# Nanobody variants against a stress-response A/B barrel protein

Our target is a stress-response A/B barrel domain-containing protein.

Target sequence: MSLVHNVFFVLNDDSTTAQDQLVASCHKYLRDHPGVTFFAAGKRTSDLCRPVNDQEFHVGLHVIFDTREAHDVYQTAPDHLQFIEENKATWKSVRVCDTDA

Starting nanobody, numbered sequentially along the chain: EVQLVESGGGVVQPGRSLRLSCAASGFDFSIYSMHWVRQAPGKGLEWIGNIGFVGRTNYNPSLKSLVTISRDDSTNTLYLQMNSLRAEDTAIYYCARESLGSWEVDTLLNIDSWGKGTLVTVSS

Structure prediction before any mutation:
């Protein structure tokens, strides 16, 4: 059973530069892990703003793992720990939504 | 068994410096981010700062000019250097271990192990 891992970041500094830096860091550290079948990271789509479109985040990270075990290994992988250490101080909040698929 | 043992507390005069140590055992210290937190008498917990496993430090902005956190992975020891101590720095100082890989931004929700603390009293 695949695990769909969705992460939504709100940054303390919401400048375009800070958002681009976080997106680049996601690509640098989080893309190439065993069992990842899909990866995307980017800034919120600012012109999709219907009432149901959540506007309360800056950057989205979307990773699909082929197994729960691949996700669990990823969470403590060296690159993942490095990503957290480099970026966590810049986050105002983070929301994680995981789905069995 | 995870153990965190603080030392170096005591009575110190205002304006002096003090270095606290935290001896860690029972886990691989070299891959954990570590924190210092203090609690003044009658007050809540106040986060001082952290140091990541590659050595990156982050500090409470109100304390940034007064403290330095360092680590020595060869001795499994975390350090807190405090300078220009004031009466309001009187507190119990705790060493704390952050859970691995946590996305949680609230510092206290990230802590999975605490030391028993060491008392620092700043008094003339």
């Amino acid at each position: 059973m695949s695990l769909v891992h969705n992460v939504f970041f709100v940054l303390n500094d919401d400048s375009t530069t800070a958002q681009d830096q976080l997106v680049a860091s996601c690509h640098k550290y989080l893309r190439d892990h065993p069992g990842v079948t899909f990866f995307a990271a980017g800034k919120r789509t600012s012109d999709l703003c219907r009432p149901v479109n959540d506007q309360e985040f800056h950057v989205g990270l979307h990773v699909i793992f082929d197994t729960r075990e691949a996700h669990d290994v990823y969470q403590t992988a060296p690159d993942h720990l490095q990503f957290i250490e480099e970026n966590k101080a810049t986050w105002k909040s983070v929301r994680v939504c995981d789905t069995d698929a | 068994e995870v153990q965190l043992v603080e030392s170096g507390g005591g009575v110190v005069q205002p304006g002096r410096s003090l270095r606290l140590s935290c001896a860690a055992s029972g886990f691989d210290f070299s891959i954990y981010s570590m924190h210092w937190v203090r609690q003044a008498p009658g007050k809540g917990l106040e986060w001082i700062g952290n140091i990541g496993f590659v050595g990156r430090t982050n500090y409470n902005p109100s304390l940034k000019s007064l403290v330095t956190i360092s680590r020595d992975d060869s001795t499994n020891t975390l350090y807190l250097q405090m300078n220009s101590l004031r009466a309001e720095d009187t507190a119990i100082y705790y060493c704390a271990r952050e859970s691995l890989g946590s996305w949680e931004v609230d510092t206290l929700l990230n802590i999975d192990s605490w030391g028993k603390g060491t008392l620092v009293t700043v008094s003339s």

Every structure and outcome here is a computed prediction, and none comes from a laboratory measurement.

## 1. R56Y and G101Y

We begin with two tyrosines on the binder, R56Y in CDR2 and G101Y in CDR3, and the pair is predicted to weaken binding. In the starting design, Arg56 lies against the target's Glu85 and Glu86 and hydrogen-bonds to both, while Gly101 just brushes Gln75, His80 and Leu81. The variant cannot be placed reliably on the target, and we cannot tell which mutation is responsible.

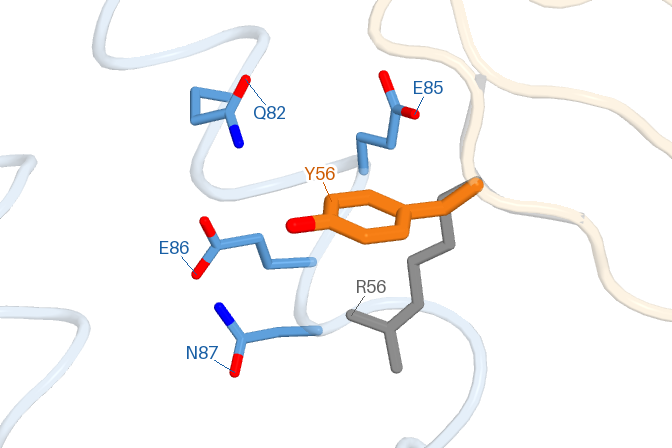
R56Y laid onto the earlier design's pose, with the old side chain gray, the new one orange, and target residues Gln82, Glu85, Glu86 and Asn87 blue. In every panel, a dashed line is a polar contact in that particular model; a bond that most other predictions lack is treated as absent in the text.

## 2. S102E

Next is S102E in CDR3, which is predicted to bind worse than the start. Ser102 uses its backbone to hydrogen-bond to the target's Lys88. You might expect a glutamate to welcome a nearby lysine, but no dependable pose emerges. Perhaps the longer side chain disturbs this part of the loop.

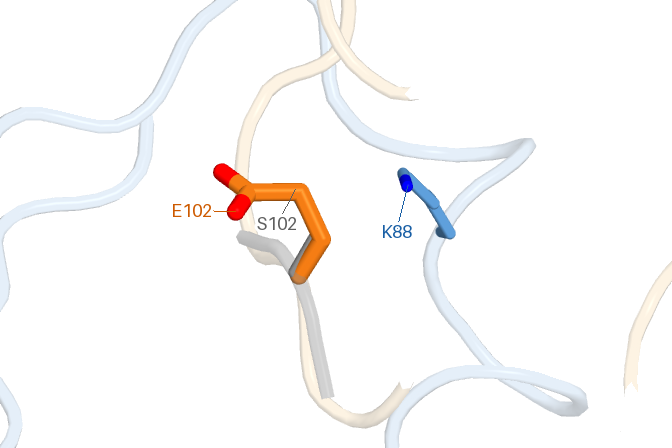
S102E beside the target's Lys88.

## 3. T107P

T107P, further along CDR3, is also predicted to weaken binding, so we keep the starting design. Thr107 has no lasting contact with the target, yet with proline the pose becomes uncertain. Proline restricts the backbone and removes its amide hydrogen, so the cost may lie in loop shape.

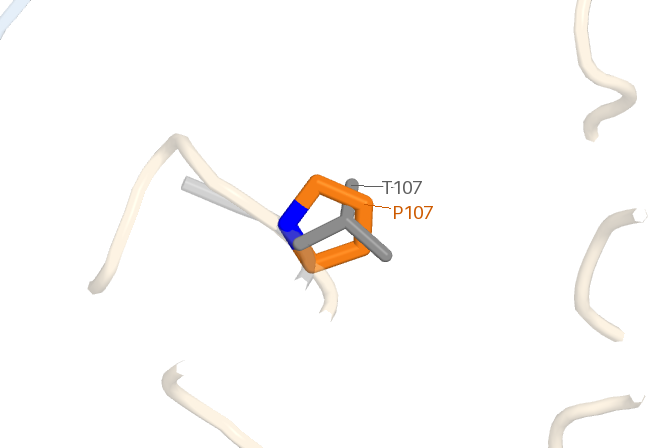
T107P, with no target residue near enough to draw.

## 4. R56I

Now take R56I on its own. This variant is predicted to bind far better, and it becomes the best design so far.

Ile56 gives up arginine's hydrogen bond to the backbone of the target's Glu86. It still rests against Glu85 and Glu86, and its own backbone still bonds to Glu85. Next door, the binder's Gly55 gains a backbone hydrogen bond to Glu85, while Trp103 loses contact with the target's Ile84.

Notice that we have removed a positive charge beside two glutamates. A plausible reading is that the branched isoleucine settles the CDR2 backbone around Glu85, and that this fit matters more than matching charges.

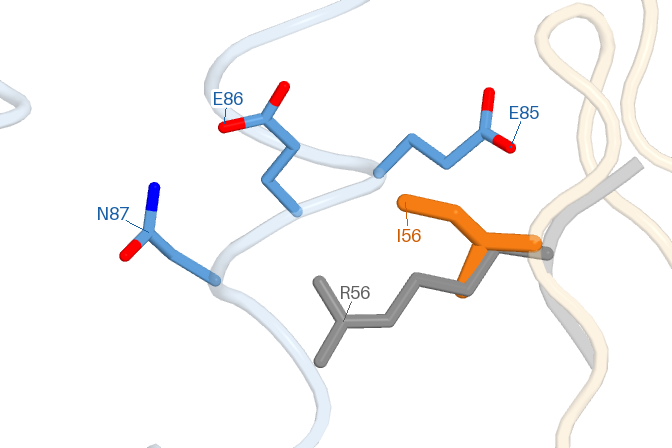
R56I with the target's Glu85, Glu86 and Asn87.

## 5. F53M and G101L

Carrying Ile56 forward, we add F53M and G101L, and predicted binding is much weaker. Phe53, in CDR2, covers the target's Leu81, Gln82 and Glu85. Methionine keeps the backbone bond to Glu85 but shifts its packing to Pro78, Leu81 and Gln82. Leu101, like the glycine it replaces, only grazes the target, and the binder's Glu104 loses its backbone bond to Lys88. Either mutation could be behind the loss.

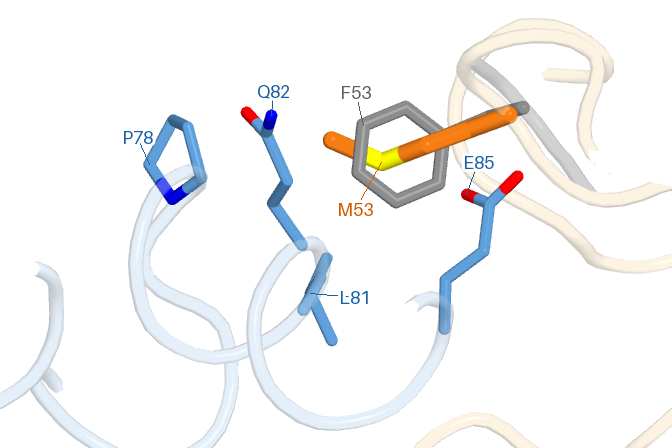
F53M among the target's Pro78, Leu81, Gln82 and Glu85.

## 6. L100H

The CDR3 mutation L100H is predicted to weaken binding sharply. Leu100 sits against the target's Thr76 and Leu81, and with histidine there is no convincing placement. That patch probably favors a greasy aliphatic side chain over a polar ring.

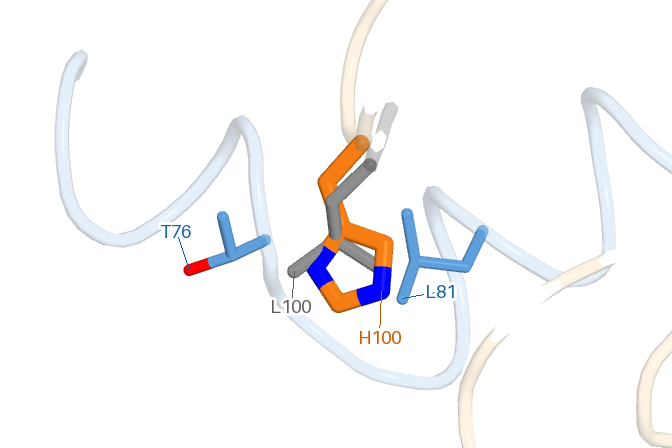
L100H next to the target's Thr76 and Leu81.

## 7. E104D

E104D shortens a CDR3 side chain by one carbon, and the variant is predicted to bind worse. The charge is the same, and Asp104 makes the same backbone hydrogen bond to the target's Lys88. The contacts do not explain this result.

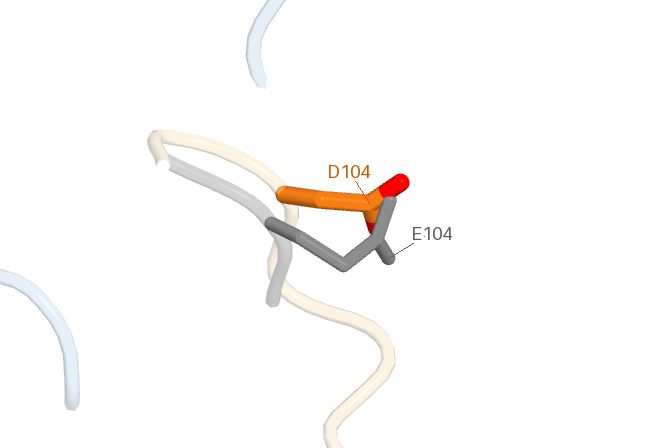
E104D, with no target residue within drawing distance.

## 8. N58F and E104Q

Together, N58F in CDR2 and E104Q are predicted to weaken binding greatly. Asn58 only skims the target's Ala89, while Glu104 has its backbone bond to Lys88. The variant gives us no trustworthy pose, so we cannot separate the added bulk from the lost charge.

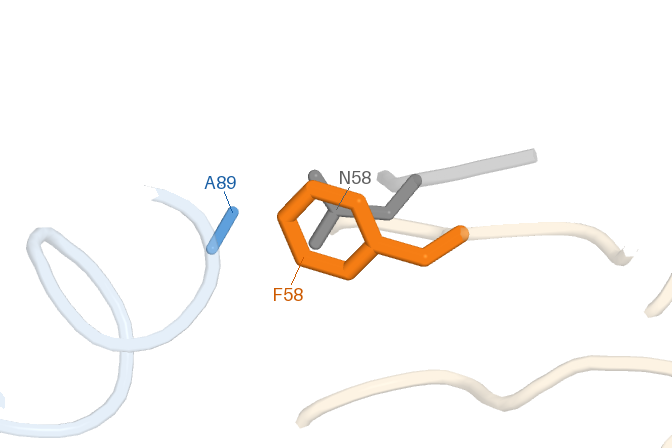
N58F near the target's Ala89.

## 9. V54Y

With V54Y in CDR2, the nanobody is predicted to bind worse. Tyrosine keeps valine's packing against the target's Gln82 and Glu85, along with the backbone bond to Glu85, and adds a hydrogen bond to Gln82. The binder's Trp103 also gains one to Gln75, but Phe53 loses its contact with Gln82. New hydrogen bonds have to compete with water, and these may not repay the disturbed packing.

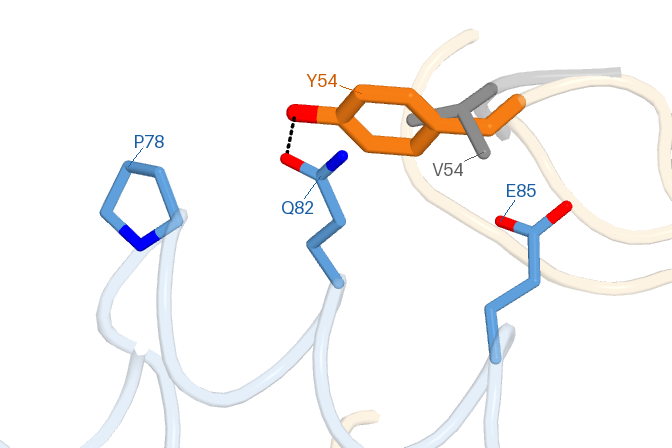
V54Y with the target's Pro78, Gln82 and Glu85.

## 10. G52Y and V105W

Here we combine G52Y in CDR2 with V105W in CDR3, and the prediction is far weaker binding. Gly52 lightly touches the target's Glu85, and Val105 nestles against Trp91, Lys92 and Ser93. The variant finds no clear pose, and either large ring could be crowding its site.

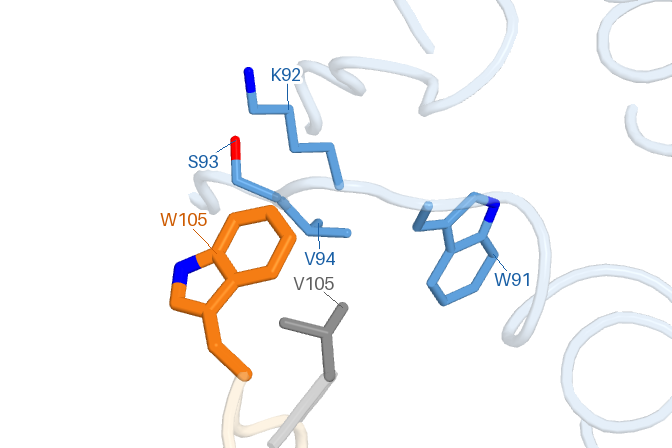
V105W laid onto the earlier design's pose, with the target's Trp91, Lys92, Ser93 and Val94.

## 11. G52L and V54L

The variant with G52L and V54L is likewise predicted to bind far worse. Both original residues sit by the target's Glu85, where Val54 supplies packing and a backbone bond. With the leucines, the pose is unresolved. Extra bulk may distort CDR2, although we cannot assign that to one position.

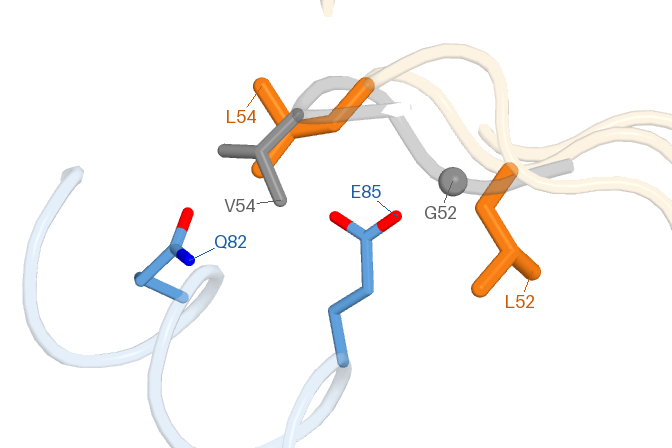
V54L and G52L beside the target's Gln82 and Glu85.

## 12. V105Y

What about V105Y alone? It is predicted to weaken binding a great deal. Valine fits against the target's Trp91, Lys92 and Ser93, whereas the tyrosine variant has no reliable placement. This time the effect belongs to one position, and it suggests there is little room for a large aromatic.

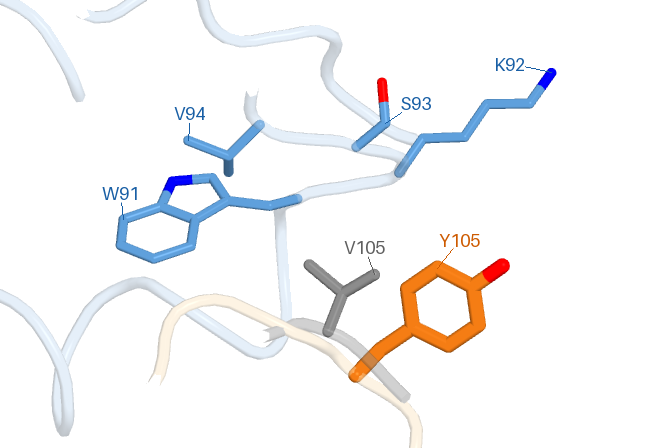
V105Y with the target's Trp91, Lys92, Ser93 and Val94.

## 13. W103L

W103L, in CDR3, is predicted to strengthen binding, and it joins Ile56 in the best design so far. Tryptophan touches the target's Val7, Phe9, His80, Phe83 and Trp91. Leucine keeps Val7 and Trp91, lets the others go, and picks up Ile84 and Val94. The smaller side chain may simply seat better in this hydrophobic patch between helix and strands.

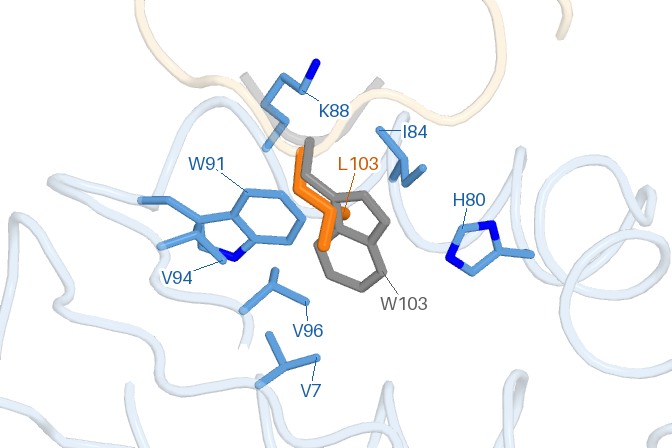
W103L among the target's Val7, His80, Ile84, Lys88, Trp91, Val94 and Val96.

## 14. S99Q and N110A

On that background, the CDR3 pair S99Q and N110A gives a variant predicted to bind better, so we carry both forward. Neither serine nor glutamine at 99 makes steady contact, and residue 110 only brushes the target's Lys88 before and after. The contacts offer no explanation, and neither mutation can take the credit alone.

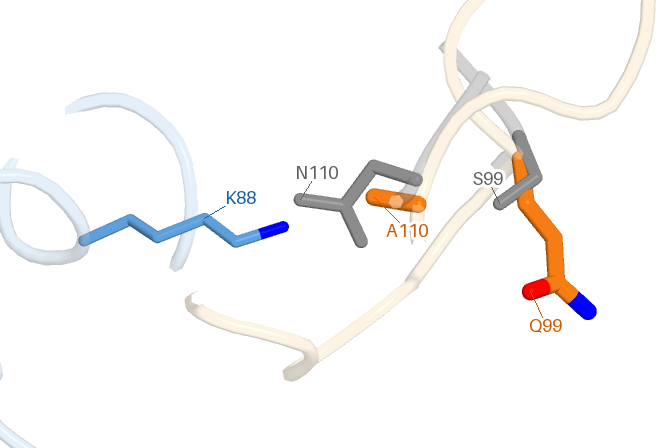
N110A and S99Q, shown with the target's Lys88.

## 15. G52K

Back in CDR2, G52K is predicted to weaken binding severely. Gly52 sits at the edge of contact with the target's Glu85, so a salt bridge might seem possible, but the lysine variant has no well-defined pose. Every variant that replaces this glycine fares much worse, which suggests that the loop needs its small size or its backbone freedom.

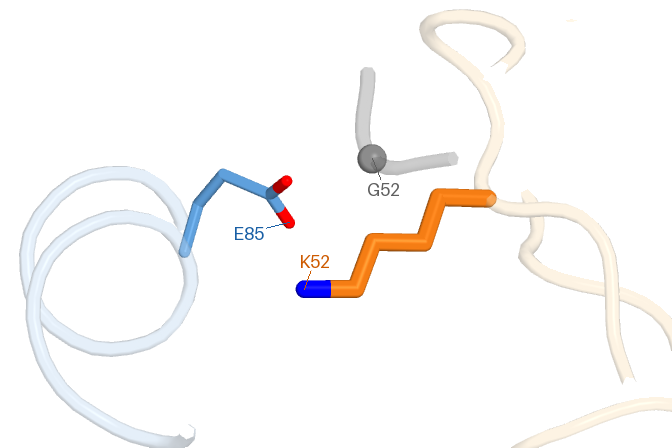
G52K near the target's Glu85.

## 16. S102H and E104R

With S102H and E104R, the nanobody is predicted to bind far worse than the best design so far. Ser102 and Glu104 both hold the target's Lys88 through their backbones, and after the change the pose is in doubt. Arginine might repel the lysine, or histidine might crowd the loop.

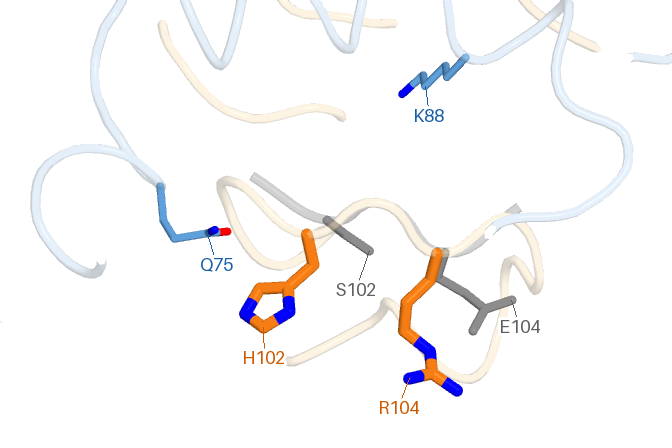
S102H and E104R with the target's Gln75 and Lys88.

## What this target wants from a binder

The best design overall comes from variant 14. It carries R56I, S99Q, W103L and N110A, has a confidently modelled interface, and is predicted to bind far better than the start.

Final sequence: EVQLVESGGGVVQPGRSLRLSCAASGFDFSIYSMHWVRQAPGKGLEWIGNIGFVGITNYNPSLKSLVTISRDDSTNTLYLQMNSLRAEDTAIYYCAREQLGSLEVDTLLAIDSWGKGTLVTVSS

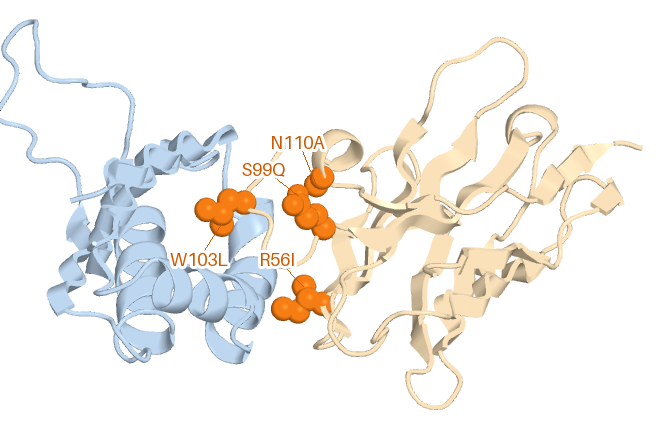
The whole final complex, with the target pale blue, the binder pale orange, and side chains that differ from the start as orange spheres.

The predictions favor a binder that holds two charged target residues largely through its backbone. CDR2 residues 53 to 56 hydrogen-bond to Glu85, with glycine preferred at 52, valine at 54 and isoleucine at 56. In CDR3, the backbones of Ser102 and Glu104 bond to Lys88, and Glu98 adds a salt bridge. Serine and glutamate remain the favored side chains at 102 and 104.

Around those anchors, the predictions favor hydrophobic side chains that fit. The binder's Phe53 and Leu100 cover the helical surface around Leu81, Leu103 meets Ile84, Trp91 and Val94, and the compact Val105 lies against Trp91 and Ser93.

They disfavor a side chain at binder position 52, a polar ring at 100, large aromatics at 54, 103 or 105, and proline at 107. Nor do they reward adding a charge merely because its opposite lies nearby. Against this target, loop shape and snug packing appear to count for more.